# Substitutions in an antibody Fv against YcgZ

The target was the two-component-system connector protein YcgZ from Pantoea: MRDNNSELLEHFLNRMNLNDEDAAHALVVGVLVCELMRSGEAINRKTLCCKLVRQLELCQSMEEERTYYRTLRLLFGRQ

The starting Fv, with heavy (HC) and light (LC) chains each numbered sequentially, was: VH: QVQLQQSGGGLVQPGGSMKIFCAASGFTFSDYWMDWVRQSPEKGLEWVAEIEPKDNKYETYYAESVKGRFTITRDDSKSRMSLQMNSLRAEDTGIYYCSGYTLSDSYWGQGTTVTVSS VL: DIQLTQTPLSLPVSLGDQASISCRSSQSSLNDLLRLLLHWYLQKPGQSPKLLIYKASNRASGVPDRFSGSGSGTDFTLKISSVEAEDLGVYFCSQILPHRTFGGGTKLEIK

Backbone model:
């Protein structure tokens, strides 16, 4: 049996109709939101963009880069 | 060796239809945003259409000048992309490039000429 | 959509000269975002475009050190420290949000 955290995550992903790539995207956004909350900064498209720009500068793999670019397209690509 | 091999194209009359093709090799096709970019003396390089990777559910986007007339498709199992062009106009004349990109990469096909002339 | 304006449209040079090509965005992107989306291409006569610079300042594989890119905000520059005959052609800047848009091109030619 999986532990409680793995079971909860799998259930949530299934309910939200999310695949592994969606989960990676959601993790990125969630972590950045948590960072903004801890620092007392506003949470909006501008502050998330600043965090994503930083992550793109630091990324070390093509997979990371694709994930951050997808996140940028979600935040800025749709009208 | 990365290659985007294009085929199709040629002369067509206004109001006609044509389909052009792109076959990819040497890279992981399913990881790339794929688009068509056309080139003409009047407009230079002009983005035409884009299709997202599978993970973004193959969403498609079109330039306003071609929306409703052109359809982009991809087949990741065969590493192929195509552009169906209907109701062609003289202004659609140009060299059509298939292209794939990421933030750090871009590959282009050799180009195929589409000429729309009565 | 983001419009990119290149200057000059034609740049006549002598071999060995320094060349400088400008690209300006019609919109201020949030913070330094456009720098990470800004690419430069070279199209040699009779060829398709080839990636030269990605993310404003990173040389693509096989691109010589005489090419350098810089800029931030809305203003970007491509420099060639010493022009060689193989550098002749049309240079395009491009950005990729939400989709690719291109500058009008700068033709580098021998005067």
């Amino acid at each position: 049996m999986r532990d409680n955290n793995s079971e909860l995550l799998e259930h949530f992903l299934n309910r939200m109709n999310l695949n592994d790539e969606d989960a990676a995207h959601a993790l990125v956004v969630g972590v950045l939101v948590c960072e903004l909350m801890r620092s007392g900064e506003a949470i909006n498209r501008k502050t998330l963009c600043c965090k994503l720009v930083r992550q793109l500068e630091l990324c070390q793999s093509m997979e990371e880069e694709r994930t951050y670019y997808r996140t940028l397209r979600l935040l800025f690509g749709r009208q | 060796q990365v290659q985007l091999q294009q085929s199709g194209g040629g002369l067509v009359q206004p109001g006609g239809s044509m389909k052009i093709f792109c076959a990819a090799s040497g890279f992981t096709f399913s990881d790339y945003w794929m688009d068509w970019v056309r080139q003409s003396p009047e407009k230079g390089l002009e983005w035409v259409a884009e299709i997202e990777p599978k993970d973004n559910k193959y969403e498609t986007y079109y330039a306003e000048s071609v929306k409703g007339r052109f359809t982009i498709t991809r087949d990741d199992s065969k590493s192929r992309m195509s552009l169906q062009m209907n109701s062609l106009r003289a202004e659609d004349t140009g060299i059509y490039y298939c292209s794939g990109y990421t933030l750090s990469d871009s590959y282009w096909g050799q180009g195929t000429t589409v000429t729309v002339s009565s | 959509d983001i419009q990119l304006t290149q200057t000059p449209l034609s740049l006549p040079v002598s071999l060995g000269d320094q060349a400088s090509i400008s690209c300006r965005s019609s919109q201020s992107s949030l913070n330094d975002l456009l720098r990470l989306l800004l690419h430069w291409y070279l199209q040699k006569p009779g060829q398709s475009p080839k990636l030269l610079i990605y993310k404003a300042s990173n040389r693509a594989s096989g691109v010589p050190d005489r090419f350098s890119g810089s800029g931030s905000g809305t203003d970007f520059t491509l420099k060639i420290s010493s022009v060689e005959a193989e550098d002749l052609g049309v240079y395009f800047c491009s950005q990729i949000l939400p989709h690719r848009t291109f500058g009008g091109g700068t033709k580098l030619e021998i005067k």

All structures and changes in binding described here were predicted, not measured.

## HC E to W at position 59

The first mutant placed tryptophan at HC E59, which had no stable target contact. It was predicted to associate about as readily as the starting design, which remained the current lead. The tryptophan likewise found no lasting partner.

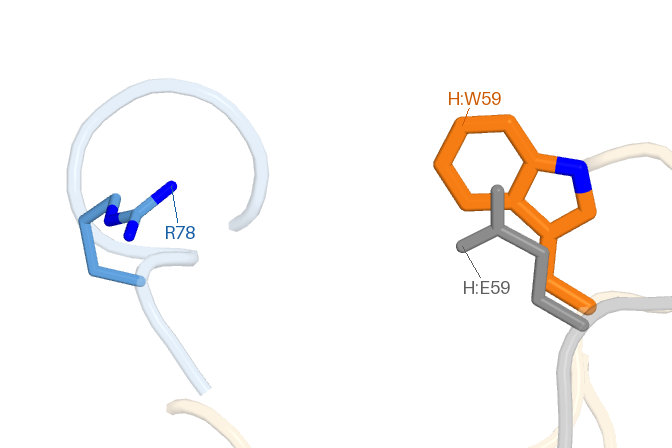
HC E to W at position 59 near target R78, with the old side chain gray, the new orange and target residues blue. The close-ups each come from a single predicted structure, whose polar contacts are dashed; the text goes by what most predictions agree on, which may be fewer bonds.

## LC S to F at position 29 and D to L at position 32

Neither LC S29 nor LC D32 engaged the target consistently. Making both hydrophobic was a predicted loss for binding. The complex could not be modelled reliably, so contacts offered no explanation.

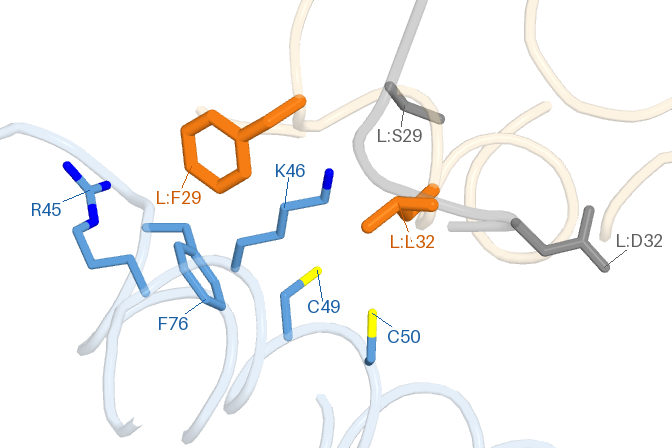
The LC substitutions at positions 29 and 32, with target R45, K46, C49, C50 and F76.

## HC P to L at position 53, LC N to K at position 31 and L to I at position 33

HC P53 had no stable contact, while LC N31 lay against target C50 and LC L33 against target C49, V53 and L72. The mutant was a tighter predicted binder and became the current lead. HC L53 reached target R66, LC K31 held no contact, and LC I33 kept target V53 and L72. The new packing, or a new salt bridge from HC E52 to target R70, may have outweighed losses elsewhere, but no substitution could be credited individually.

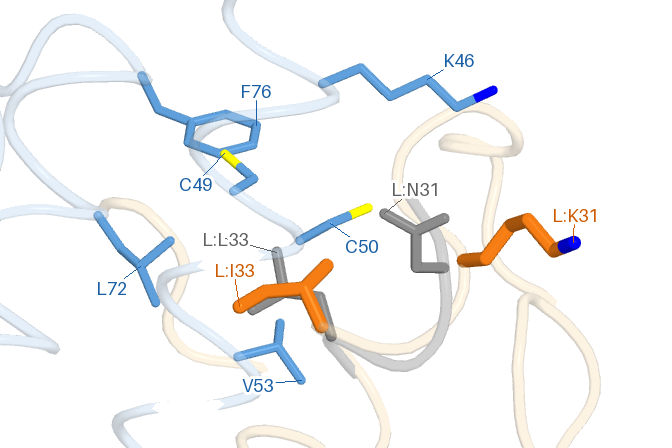
The LC substitutions at positions 31 and 33, with target C49, C50, V53 and L72.

## HC L to N at position 103 and LC I to R at position 33

HC L103 rested on target E65 and Y69, and LC I33 on target V53 and L72. With polar replacements, the Fv was expected to associate less readily than the current lead. HC N103 hydrogen-bonded to target E65, and LC R33 paired with target E57 but approached the positive R54. These bonds apparently did not repay the lost packing against target Y69 and L72.

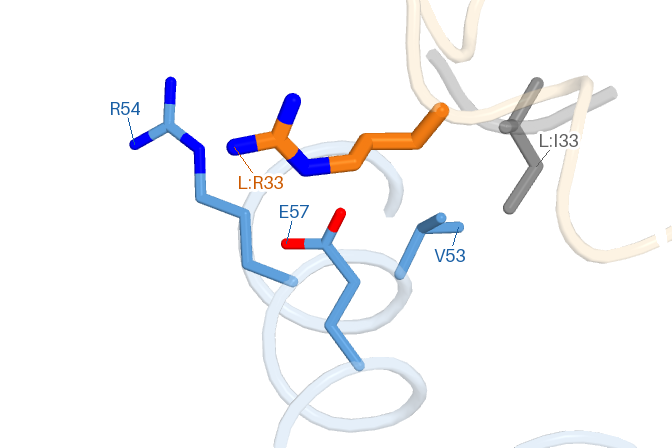
LC I to R at position 33, with the old binder overlaid on the new pose beside target V53, R54 and E57.

## HC Y to R at position 101

Arginine replaced HC Y101, which had hydrogen-bonded to target R73. This was a computed gain for binding and was carried forward. HC R101 bonded to target Y69 instead, while HC L103 gained packing with target L56 and LC H99 bonded to target R73. Together these probably outweighed the repulsion between HC R101 and target R73.

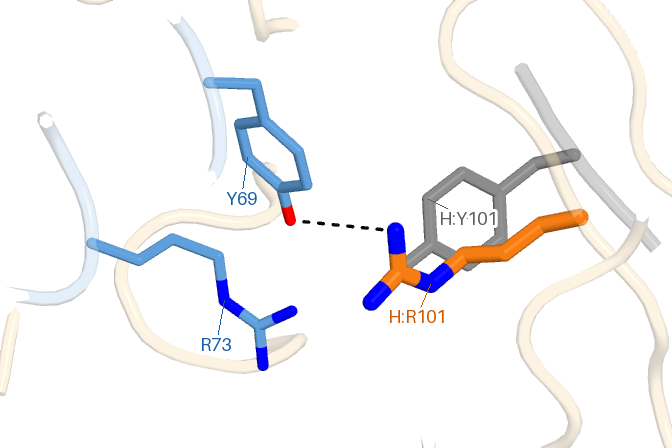
HC Y to R at position 101, with target Y69 and R73.

## HC D to T at position 31, E to I at position 50 and R to L at position 101

HC D31 and E50 formed salt bridges with target R66 and R73, respectively, and HC R101 bonded to target Y69. The mutant was modelled as a looser binder than the current lead. HC T31 only grazed target M62 and R66, and the other replacements had no stable contacts. Losing these polar interactions likely cost more than neighbouring residues recovered.

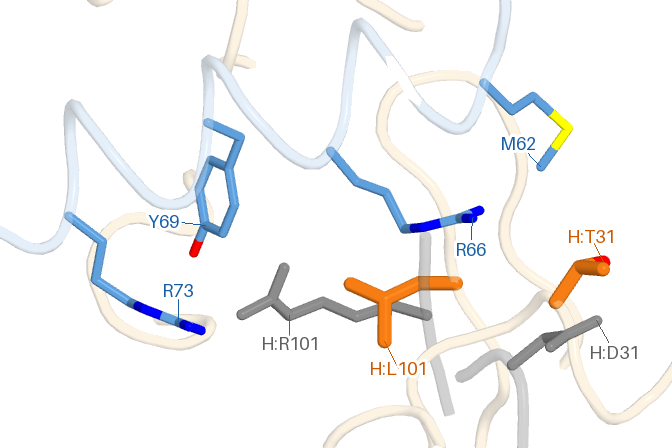
The HC substitutions at positions 31 and 101, with target M62, R66, Y69 and R73.

## HC L to R at position 103 and LC S to Y at position 29

HC L103 packed against target L56, E65 and Y69, whereas LC S29 hardly reached target K46. The mutant was predicted to associate far less readily than the current lead. No dependable structure emerged, so a poor fit of arginine against this partly hydrophobic patch remained conjecture.

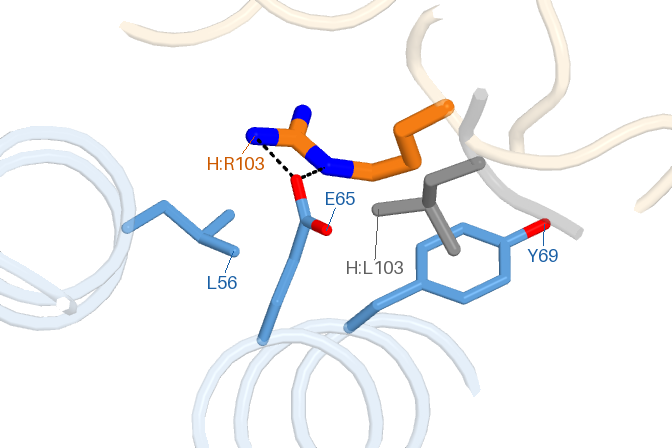
HC L to R at position 103, with target L56, E65 and Y69.

## HC D to S at position 31 and R to K at position 101, LC D to H at position 32

HC D31 paired with target R66, HC R101 bonded to target Y69, and LC D32 brushed target V53. Replacing them was a large predicted loss for binding. LC H32 packed against target K46 and C50, but HC S31 lost the salt bridge. HC K101 stayed near target R73 without bonding to Y69, plausibly keeping arginine's repulsion without its benefit.

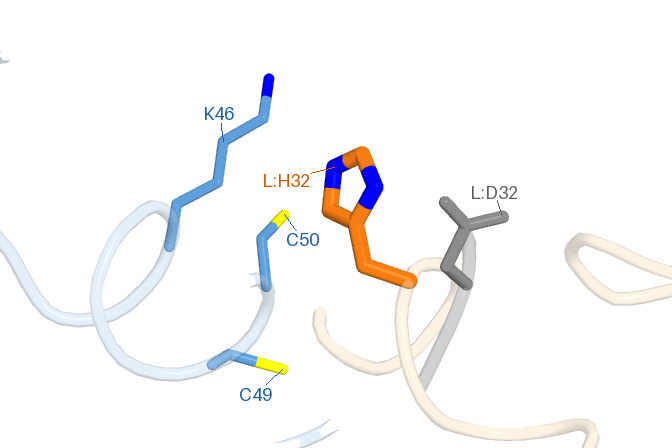
LC D to H at position 32, with the old binder overlaid on the new pose beside target K46, C49 and C50.

## LC K to W at position 31 and P to G at position 98

LC K31 had no lasting contact, while LC P98 touched target F76 and made a backbone hydrogen bond to target R73. The mutant was computed to bind more tightly and became the current lead. LC W31 spread across target R45, K46, C49 and F76, and LC G98 kept the backbone bond. The broad indole ring plausibly suited this surface of nonpolar groups and long basic side chains, although neither substitution was tested alone.

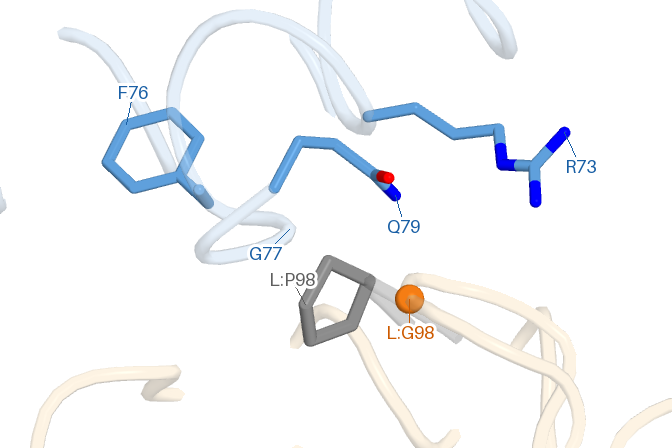
LC P to G at position 98, with target R73, F76, G77 and Q79.

## LC G to N at position 98

Asparagine replaced LC G98, whose only contact was the backbone bond to target R73. The mutant was expected to associate about as readily as the current lead and was not retained. The bond persisted, and added packing against target G77 apparently mattered little.

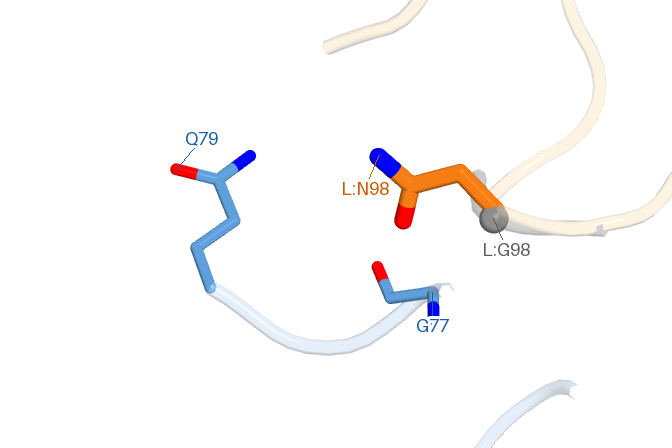
LC G to N at position 98, with target G77 and Q79.

## HC L to F at position 53, LC D to H at position 32 and L to V at position 97

HC L53 touched target R66, LC D32 touched target V53, and LC L97 covered target L72, R73, F76 and G77. The combination was a large computed loss for binding. HC F53 still met target R66, and LC H32 shifted to target C49 and C50. The shorter LC V97 scarcely reached the target and lost a backbone bond to its R73, a likely but unisolated contributor.

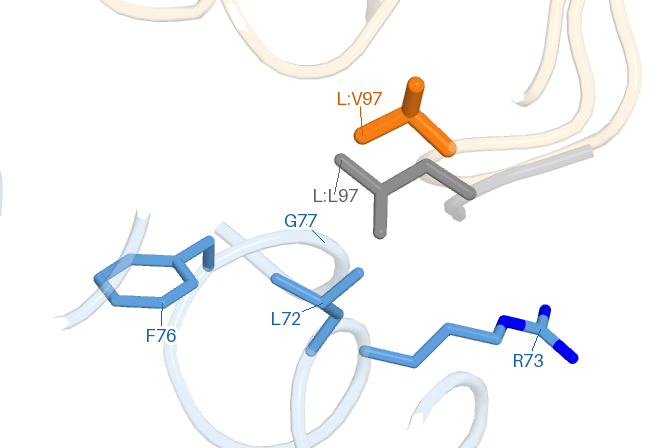
LC L to V at position 97, with target L72, R73, F76 and G77.

## HC D to A at position 55

Alanine replaced HC D55, which formed salt bridges with target R66 and R70. Predicted binding was about as tight as for the current lead, which stayed unchanged. HC A55 merely brushed target E21, but HC E52 gained a salt bridge with target R73, perhaps compensating.

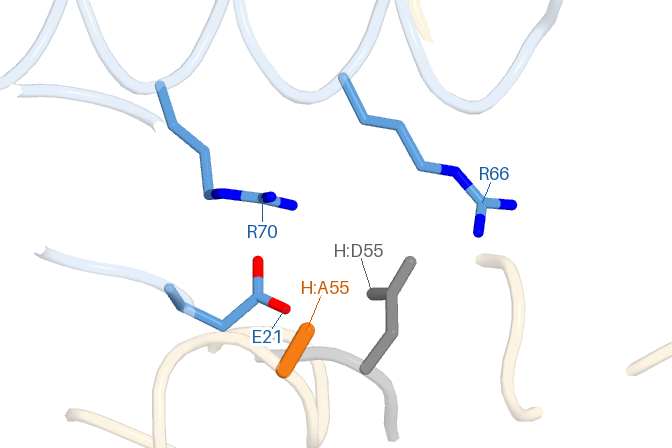
HC D to A at position 55, with target E21, R66 and R70.

## HC D to N at position 55 and R to A at position 101, LC L to F at position 37

HC D55 paired with target R66 and R70, while HC R101 and LC L37 both engaged target Y69. The mutant was predicted to associate far less readily than the current lead. HC N55 lost both salt bridges and HC A101 the hydrogen bond. LC F37 added contact with target L72 as LC I33 lost it. Since the aspartate alone had seemed dispensable, the other substitutions were the likelier causes.

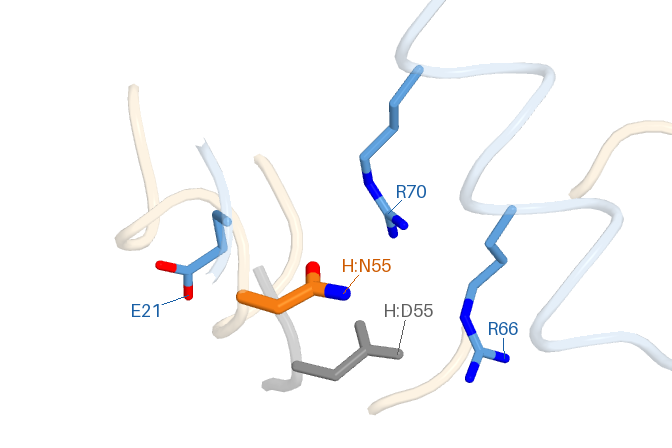
HC D to N at position 55, with target E21, R66 and R70.

## HC D to T at position 55, N to H at position 56 and R to I at position 101

HC D55 bridged target R66 and R70, HC N56 lay against target E21 and R70, and HC R101 bonded to target Y69. Their replacement was a modelled loss for binding. HC T55 only skimmed target E21, HC H56 added a hydrogen bond to target R70, and HC I101 had no stable contact. Suspicion again fell on removing the arginine.

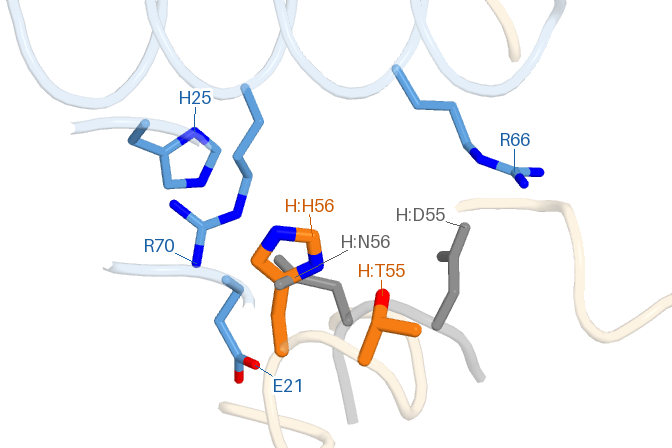
The HC substitutions at positions 55 and 56, with target E21, H25, R66 and R70.

## HC W to Y at position 33

Tyrosine replaced HC W33, which rested against target Y69. The mutant was expected to bind about as tightly as the current lead and was not adopted. HC Y33 kept the contact, suggesting that a smaller aromatic ring sufficed.

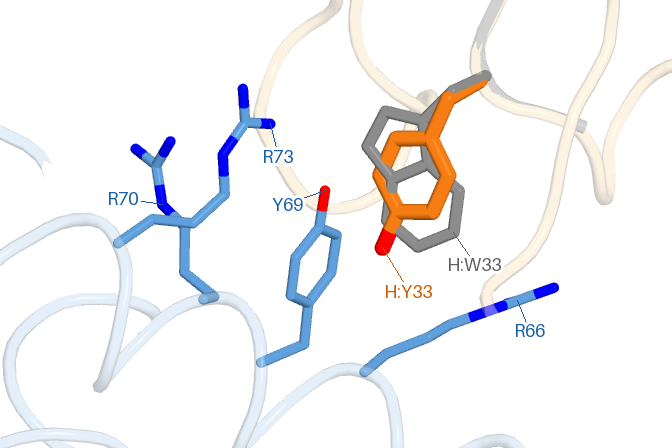
HC W to Y at position 33, with target R66, Y69, R70 and R73.

## LC D to Y at position 32 and G to R at position 98

LC D32 touched target V53, and LC G98 made its backbone bond to target R73. The mutant was computed to associate less readily than the current lead. LC Y32 extended to target C49 and C50, and LC R98 added bonds to target F76 and R78. However, LC W31 lost target R45 and K46, suggesting that the added bulk disturbed existing packing.

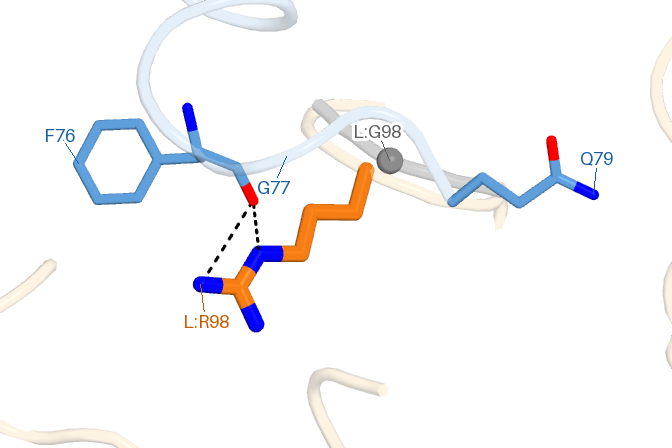
LC G to R at position 98, with target F76, G77 and Q79.

## The final design and what the predictions favored

The best design, predicted to bind far better than the start, carried HC L53 and R101 with LC W31, I33 and G98: VH: QVQLQQSGGGLVQPGGSMKIFCAASGFTFSDYWMDWVRQSPEKGLEWVAEIELKDNKYETYYAESVKGRFTITRDDSKSRMSLQMNSLRAEDTGIYYCSGRTLSDSYWGQGTTVTVSS VL: DIQLTQTPLSLPVSLGDQASISCRSSQSSLWDILRLLLHWYLQKPGQSPKLLIYKASNRASGVPDRFSGSGSGTDFTLKISSVEAEDLGVYFCSQILGHRTFGGGTKLEIK

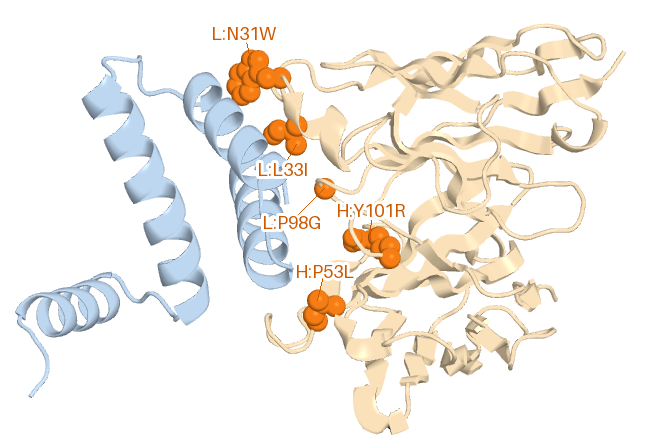
The final complex, with the target pale blue, the binder pale orange and side chains differing from the start as orange spheres.

The predictions favored hydrophobic packing along the target's helices. In the confidently modelled final interface, aromatic LC W31 and aliphatic LC I33, L36 and L97 covered target C49, V53, L56, L72 and F76. Target Y69 was surrounded by HC L103, LC L37 and I96, an aromatic ring at HC position 33, and hydrogen-bonding HC R101, the only substitution to improve predicted binding by itself. Acidic HC D31, E50, E52 and D55 met target R66, R70 and R73, although HC D55 was dispensable. At LC position 98, glycine and asparagine served about equally.

The predictions disfavored mutants that replaced HC R101 or D31, made HC L103 or LC I33 polar, shortened LC L97, or put bulkier residues at LC positions 29 and 32. Because these substitutions always came in combination, each remained a caution rather than an individually established effect.